Scientist: A phenylalanine offers its aromatic ring among the helices of this site on the Pseudomonas fructose-bisphosphate aldolase, and a minibinder lies against it.

The target is: MDSVSTQFPVLYIDRHAPLVDLHACVSERMRAVNKLMTLFTCSRLSDSDPRDLGNIAAISRLLLQDASDVFDVIEARGLEAKRMAS

The starting binder is: SEEEEEEVEIFLEAMEKLLEAAEDGDEDEFAELYRELKAKIDKAENENVLVGVIINIVNDSRKTDNFSTKKVYVKVLQPLLARLEVVLEENQ

Modelled complex:
Amino acid sequence: MDSVSTQFPVLYIDRHAPLVDLHACVSERMRAVNKLMTLFTCSRLSDSDPRDLGNIAAISRLLLQDASDVFDVIEARGLEAKRMAS
Amino acid sequence: SEEEEEEVEIFLEAMEKLLEAAEDGDEDEFAELYRELKAKIDKAENENVLVGVIINIVNDSRKTDNFSTKKVYVKVLQPLLARLEVVLEENQ
Repeated sequence: MDSVSTQFPVLYIDRHAPLVDLHACVSERMRAVNKLMTLFTCSRLSDSDPRDLGNIAAISRLLLQDASDVFDVIEARGLEAKRMAS
Repeated sequence: SEEEEEEVEIFLEAMEKLLEAAEDGDEDEFAELYRELKAKIDKAENENVLVGVIINIVNDSRKTDNFSTKKVYVKVLQPLLARLEVVLEENQ
């Protein structure tokens, strides 16, 4: 369903969350992708619907997009901290 | 097959060079190597090769807590998964 109206972003990353929590968020997403790739391999060995394989890959890509976005926040905070410490 | 395994190794060797460039802080070399790797990914047509590469990279990513290394893994996994989706759809 298409929409022409401008939307607020649906999901936000807390740019001020503790760094340990941001790193944990990345690790959790990477671990989930690992589990999904295991499921992918098992599903390929059965007579599963081929669309299930595509869906697993798409879900994995969404999780990696989240991880990438969190990495950007961590990186930006690192640069900001160096600038302020000087 | 052996040919698929050899192709997977070519991708993994390219990934190792990219990781070395990132570790060295050579931003120009990293950008060139990433562009070359992404071009190889975008031309890949064999889903078994793509899956093999993805699994190896994901497994390797769990062995490190290094932020720069994990970022490189994520940057490479994104186009790999995008390409896998395209190949899976084309093979239906």

Colleague: The binder meets the site with its third and fourth helices. All structures here are computed, and each change in binding is a model's judgment of the interface, not a measurement. Substitutions are always in the binder, and the partners they touch belong to the target.

Scientist: What about F67T/A82W? Phe67 rests on the target's His23, Phe71 and Ile74, while Ala82 grazes Arg61.

Colleague: It is predicted to be neutral, so the starting design stays. Thr67 keeps only Phe71, and Trp82 lies against Arg61, perhaps offsetting the loss.

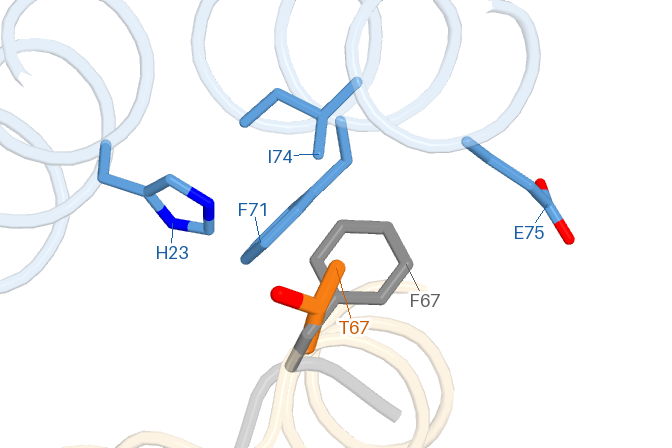
F67T beside target His23, Phe71 and Ile74, with the old side chain gray, the new one orange and target residues blue. Throughout, dashed lines are the polar contacts of just the one model drawn; a bond that most other predictions lack is treated as absent in the text.

Scientist: And V58L/R62M? Both old residues touch Asn34, and Arg62 hydrogen-bonds to it.

Colleague: This mutant is predicted to bind better and becomes the best design so far. Leu58 spans Val33, Asn34 and Met37, while Met62 meets Met30 and Arg31. Hydrogen bonds to Asn34 disappear, but broader nonpolar contact probably outweighs them, and removing a positive charge near the target's Arg31 may help.

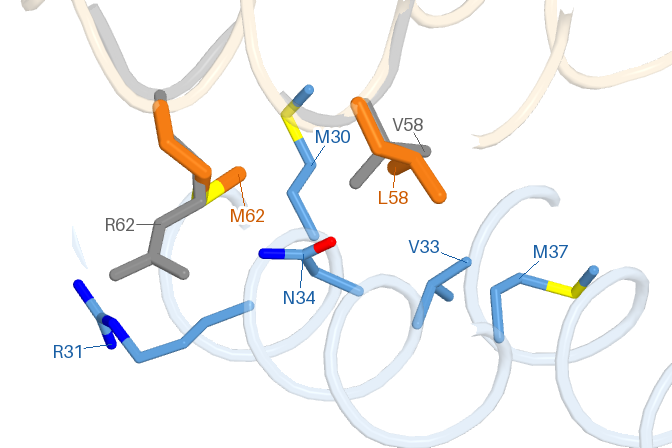
V58L/R62M with target Met30, Arg31, Val33, Asn34 and Met37.

Scientist: From there, L58F/L88Q? Leu58 has the contacts you describe, and Leu88 leans on Phe40.

Colleague: Predicted binding is far worse. Phe58 trades Met37 for Leu64. Gln88 hydrogen-bonds to the Pro50 backbone, but the binder loses its hold on Phe40. Either an awkward ring or a polar group in nonpolar surroundings could be responsible.

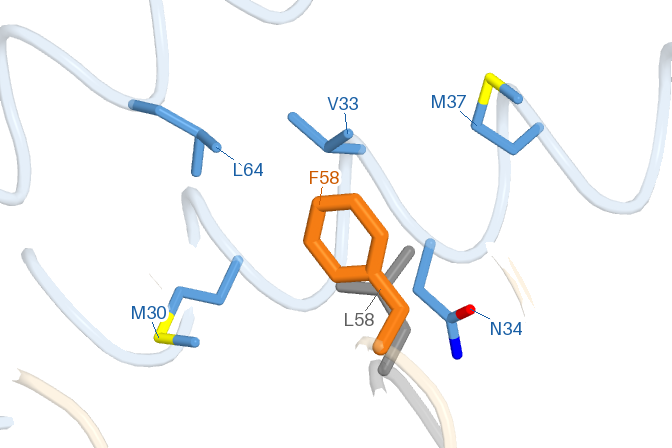
L58F with target Val33, Asn34, Met37 and Leu64.

Scientist: Take E47Y/L77Y/Q78V/E85Q. Glu47 forms a salt bridge with Arg44, Leu77 touches Leu64, Gln78 hydrogen-bonds to Gln65, and Glu85 pairs with Arg61 beside Ala57 and Ala58.

Colleague: The set is predicted to be strongly deleterious, and no reliable bound arrangement emerges. Removing those acids may cost charge pairing, but the substitutions cannot be separated.

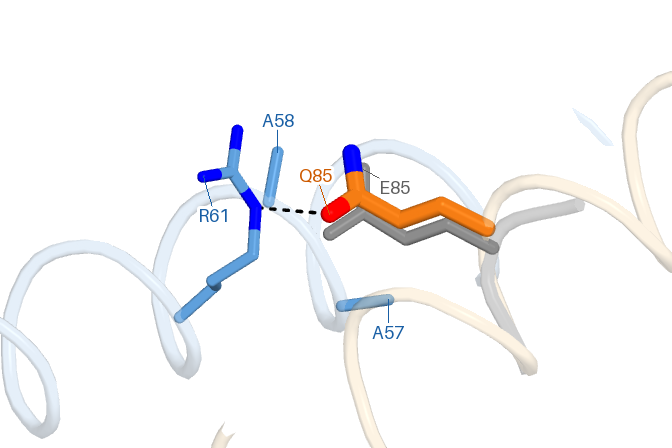
E85Q with target Ala57, Ala58 and Arg61.

Scientist: What of L77I/L81I? Both leucines touch Leu64, and Leu81 also meets Ser60 and Arg61.

Colleague: Predicted binding is about the same, so the leucines remain. The isoleucines keep the same partners, suggesting that these positions accept either branching pattern in a nonpolar side chain of this size.

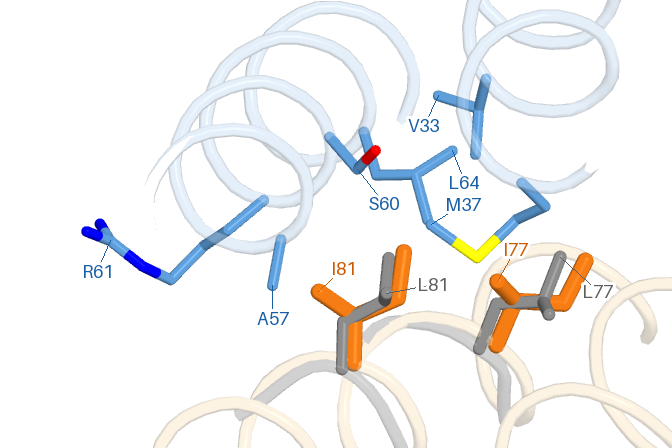
L77I/L81I with target Ala57, Ser60, Arg61 and Leu64.

Scientist: And E47A/E85R, replacing the glutamates paired with Arg44 and Arg61?

Colleague: That mutant is predicted to bind much worse, with no dependable placement on the target. Arg85 would put a positive charge beside the target's Arg61, so repulsion is plausible, though Ala47 also gives up a salt bridge.

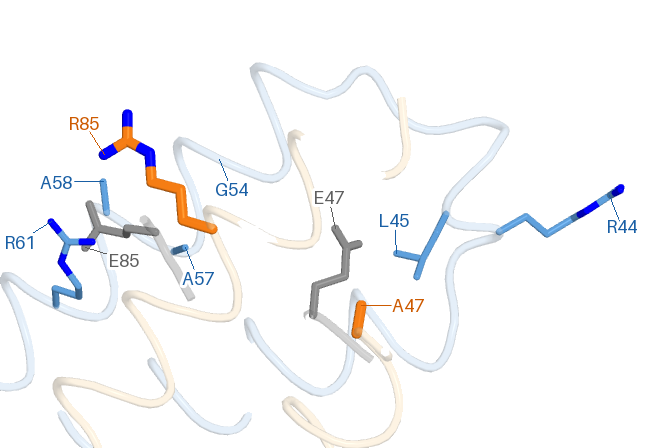
E47A/E85R with target Arg44, Ala57, Ala58 and Arg61.

Scientist: How does E47S/L88V fare? Glu47 pairs with Arg44, and Leu88 sits against Phe40.

Colleague: It is predicted to be beneficial, and both substitutions carry forward. Ser47 has no lasting partner, so the Arg44 salt bridge appears dispensable. Val88 and the binder's Val51 now meet Leu53 instead of Phe40. The smaller valine may let this end settle more comfortably.

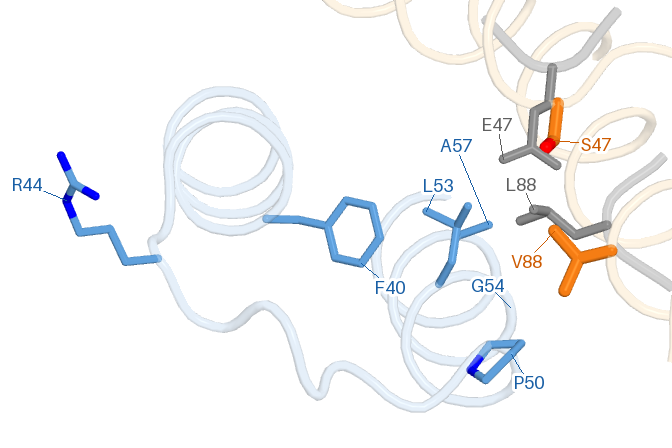
E47S/L88V with target Phe40, Arg44 and Leu53.

Scientist: Consider V74T/L77N. Val74 touches Met30 and Phe71, and Leu77 touches Leu64.

Colleague: The pair is predicted to be highly deleterious. Thr74 keeps Phe71 but exchanges Met30 for Ser68, while Asn77 stays against Leu64. Polar groups pressed against this largely nonpolar patch probably shed water without enough compensation.

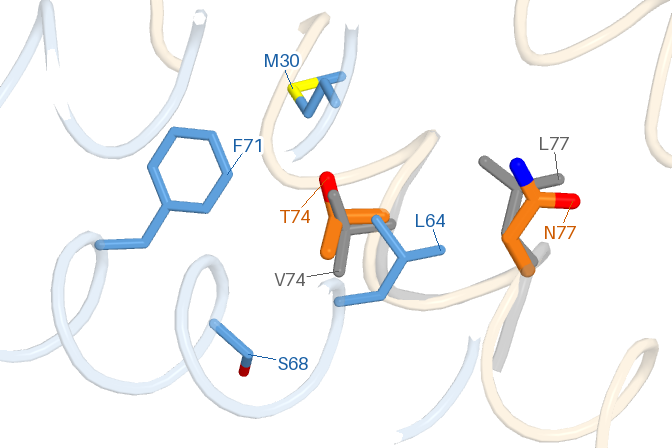
V74T/L77N with target Met30, Leu64, Ser68 and Phe71.

Scientist: What about K70W/A82W, where Lys70 lies along Met30 and Ala82 against Arg61?

Colleague: Binding is predicted to be far worse, and the model cannot place the binder with confidence. Trp82 was tolerated in an earlier mutant, so I suspect the bulk of Trp70.

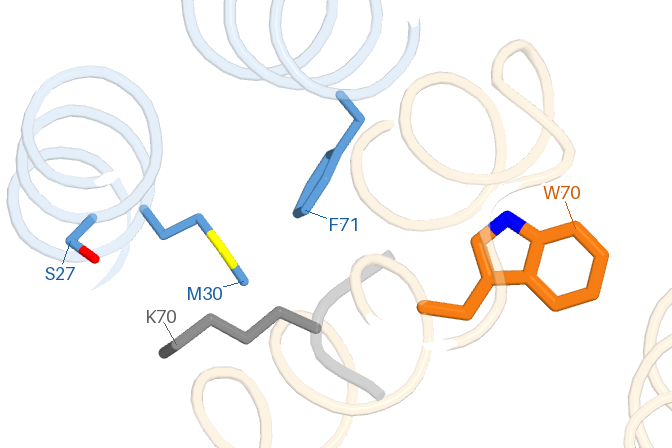
K70W laid onto the earlier design's pose, with target Ser27, Met30 and Phe71.

Scientist: And F67T/Q78R? Phe67 now contacts His23, Val26 and Phe71, and Gln78 hydrogen-bonds to Gln65.

Colleague: This mutant is predicted to bind much worse, with no trustworthy complex. Thr67 was tolerated before, which points toward Arg78, whose long, charged side chain may not suit the surface around the target's Gln65.

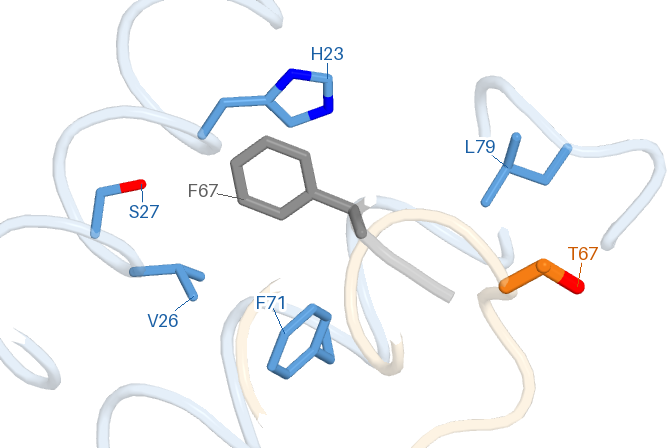
F67T laid onto the earlier design's pose, with target His23, Val26 and Phe71.

Scientist: Take I55L/K71G/Q78K/Q92N. Ile55 touches Met37 and Thr41, Lys71 lies on the target's Phe71 and pairs with Glu75, Gln78 bonds to Gln65, and Gln92 meets Pro50.

Colleague: Together they are predicted to be deleterious. Leu55 keeps its partners, Lys78 hydrogen-bonds to Ser68, and Asn92 only brushes the target. Gly71 is a reasonable suspect, since it loses the salt bridge and most of the packing, and glycine tends to loosen helices.

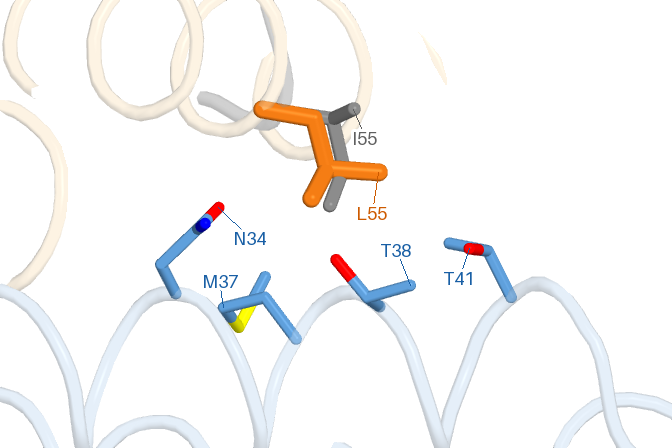
I55L with target Asn34, Met37, Thr38 and Thr41.

Scientist: What of F67I/L77Q/E85K/V88N? Phe67 covers His23, Val26 and Phe71, Leu77 touches Leu64, Glu85 engages Arg61 and the Ala58 backbone, and Val88 touches Leu53.

Colleague: That one is predicted to bind far worse. Ile67 loses Val26, and Lys85 makes neither of the glutamate's polar interactions. Gln77 and Asn88 put amides against leucines, although Asn88 bonds to the Pro50 backbone. Charge reversal and added polarity could both contribute.

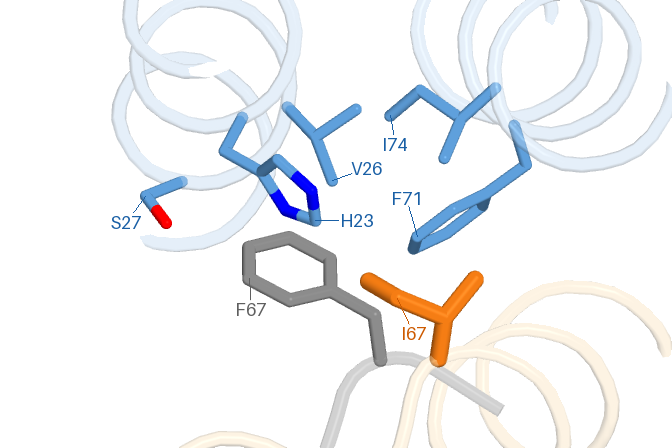
F67I with target His23, Val26 and Phe71.

Scientist: And L58Y/E85D? Leu58 spans Val33, Asn34 and Met37, while Glu85 reaches Ala58 and Arg61.

Colleague: These are predicted to be severely deleterious, leaving the bound position uncertain. Tyrosine may be too large here. Aspartate keeps the charge but is shorter, and might not reach Arg61.

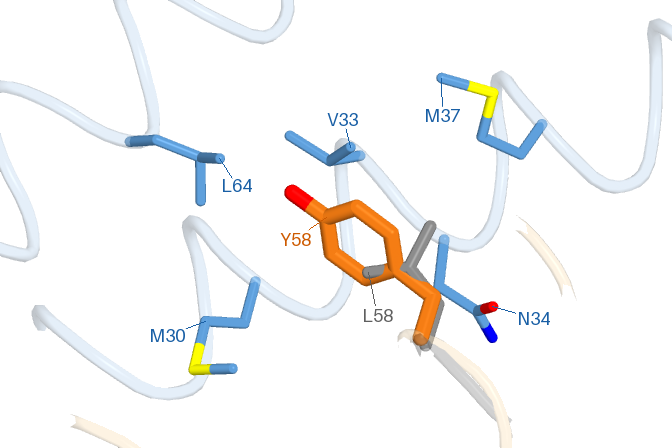
L58Y with target Met30, Val33, Asn34 and Met37.

Scientist: How about I54T/L58V/N59H/V74P? Ile54 touches Met37, Leu58 covers Val33, Asn34 and Met37, Asn59 grazes Asn34, and Val74 meets Met30 and Phe71.

Colleague: The combination is predicted to be neutral and is not kept. Thr54 and His59 retain their partners, Val58 loses Met37, and Pro74 touches Ser68 and Phe71. Proline usually disrupts helices, and the contacts don't explain why it is tolerated.

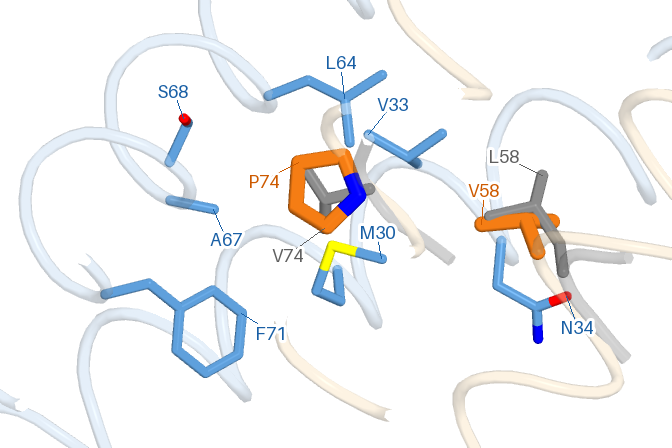
L58V/V74P with target Met30, Val33, Asn34, Ser68 and Phe71.

Scientist: Consider A21H/F67T/Q78I/A82K. Ala21 has no steady partner, Phe67 touches His23, Val26 and Phe71, Gln78 bonds to Gln65, and Ala82 meets Arg61.

Colleague: This mutant is predicted to bind better, making it the best design so far. His21 stays off the interface, Thr67 keeps His23 and Phe71, and Lys82 lies along Arg61. Ile78 packs against Leu64 and Gln65, while the binder's Lys70 gains a hydrogen bond to Ser27. Extra nonpolar packing at position 78 may help, but no substitution can take sole credit.

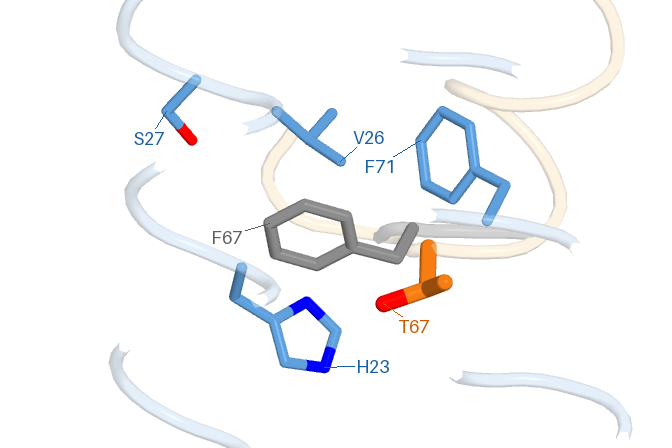
F67T with target His23, Val26, Ser27 and Phe71.

Scientist: From that design, M62E/E85V? Met62 touches Met30, Arg31 and Asn34, and Glu85 pairs with Arg61.

Colleague: Predicted binding is worse. Glu62 hydrogen-bonds to Asn34 but leaves Met30 and Arg31. Val85 keeps Ala57 and Ala58 but loses Arg61. The new bond probably cannot repay the lost packing and salt bridge.

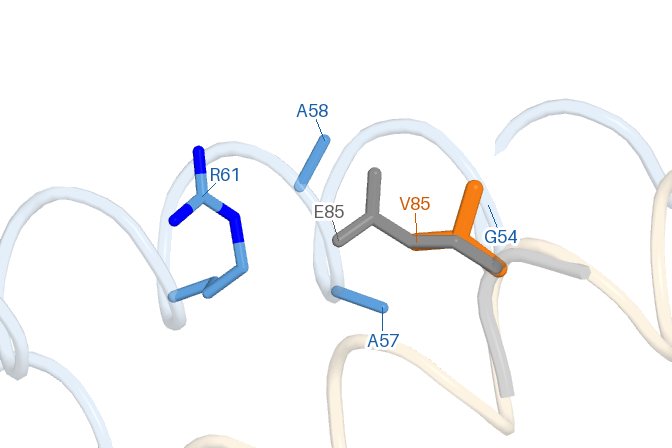
E85V with target Ala57, Ala58 and Arg61.

Scientist: And I55Y/K70Y? Ile55 meets Met37 and Thr41, while Lys70 bonds to Ser27 and lies across Met30 and Phe71.

Colleague: They are predicted to be deleterious. Tyr55 adds Thr38 and Tyr70 adds Val26, yet the Ser27 hydrogen bond goes, and the binder's Val74 leaves Phe71. The rings may displace better-fitting contacts.

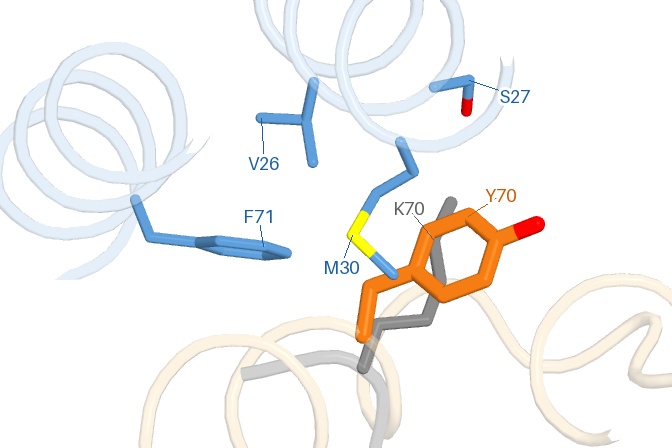
K70Y with target Val26, Ser27, Met30 and Phe71.

Scientist: What about E85Q/V88L? Glu85 pairs with Arg61, and Val88 touches Leu53 and Gly54.

Colleague: The mutant is predicted to bind worse. Gln85 still hydrogen-bonds to Arg61 but lacks the charge, and Leu88 loses Gly54. This is consistent with a preference for an acid at 85, a compact residue at 88, or both.

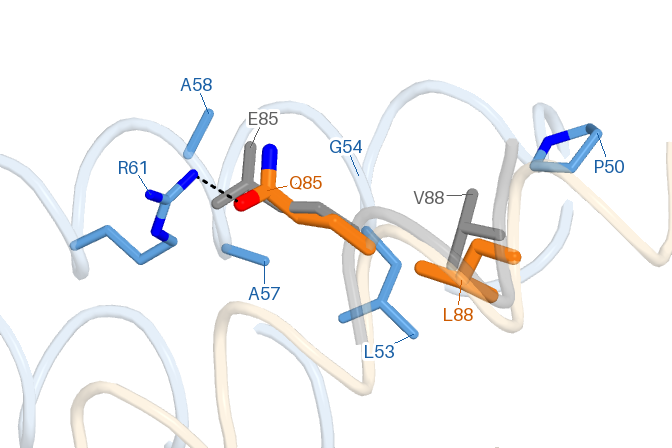
E85Q/V88L with target Leu53, Gly54, Ala57, Ala58 and Arg61.

Scientist: And L58F/K70L? Leu58 covers Val33, Asn34 and Met37, and Lys70 engages Ser27, Met30 and Phe71.

Colleague: This pair is predicted to be deleterious. Phe58 shifts toward Met30, and the binder's Ile54 and Ile55 lose Met37 along with it. Leu70 keeps only Phe71. The ring may pry the third helix away, while leucine cannot supply lysine's hydrogen bond.

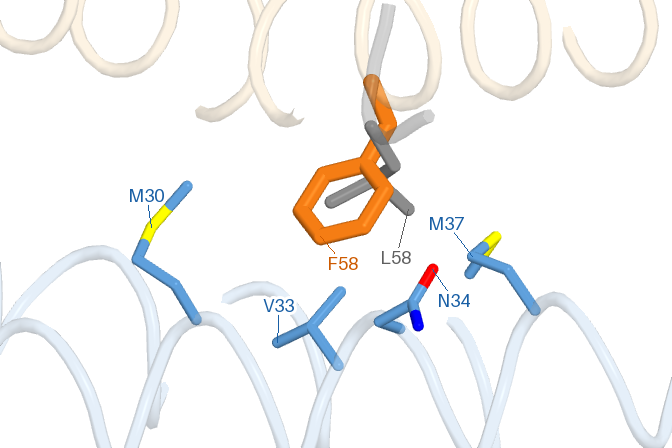
L58F with target Met30, Val33, Asn34 and Met37.

Scientist: Which design comes out best overall?

Colleague: The one carrying A21H/E47S/V58L/R62M/F67T/Q78I/A82K/L88V. It is predicted to bind far better than the start, with a confidently modelled interface.

Its sequence is: SEEEEEEVEIFLEAMEKLLEHAEDGDEDEFAELYRELKAKIDKAENSNVLVGVIINILNDSMKTDNTSTKKVYVKVLIPLLKRLEVVVEENQ

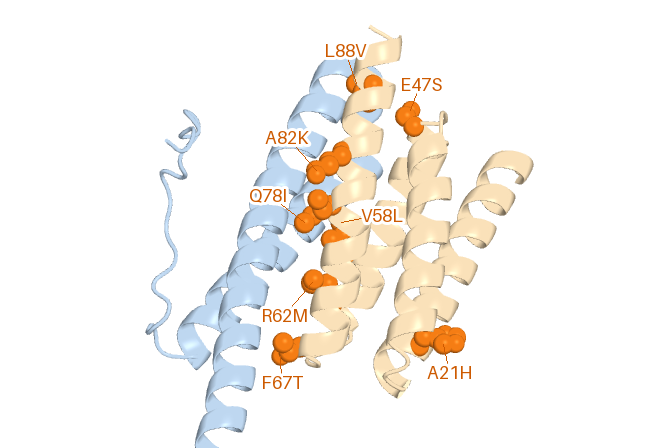
The final complex, with the target pale blue, the binder pale orange and side chains that differ from the start as orange spheres.

Scientist: So what does this target want from a binder?

Colleague: The predictions favor moderately sized nonpolar side chains. On the binder's third helix, Ile54, Ile55, Leu58 and Met62 cover the target's stretch from Met30 to Thr41. On the fourth, Val74, Leu77 and Ile78 surround the target's Leu64, Leu81 lies along Ser60 and Arg61, and a compact Val88 meets Leu53.

They also favor the binder's Glu85 facing Arg61, its Lys70 reaching Ser27, and its Lys71 pairing with Asp72 and Glu75. Position 67 needs no aromatic ring, and position 47 needs no acid.

Avoid aromatics at binder positions 58 and 70, polar residues at 77 and 88, positive charges at 78, and replacing Glu85. Every mutant combines substitutions, so these remain inferences, but the predictions consistently favor fit and complementary charge over sheer bulk.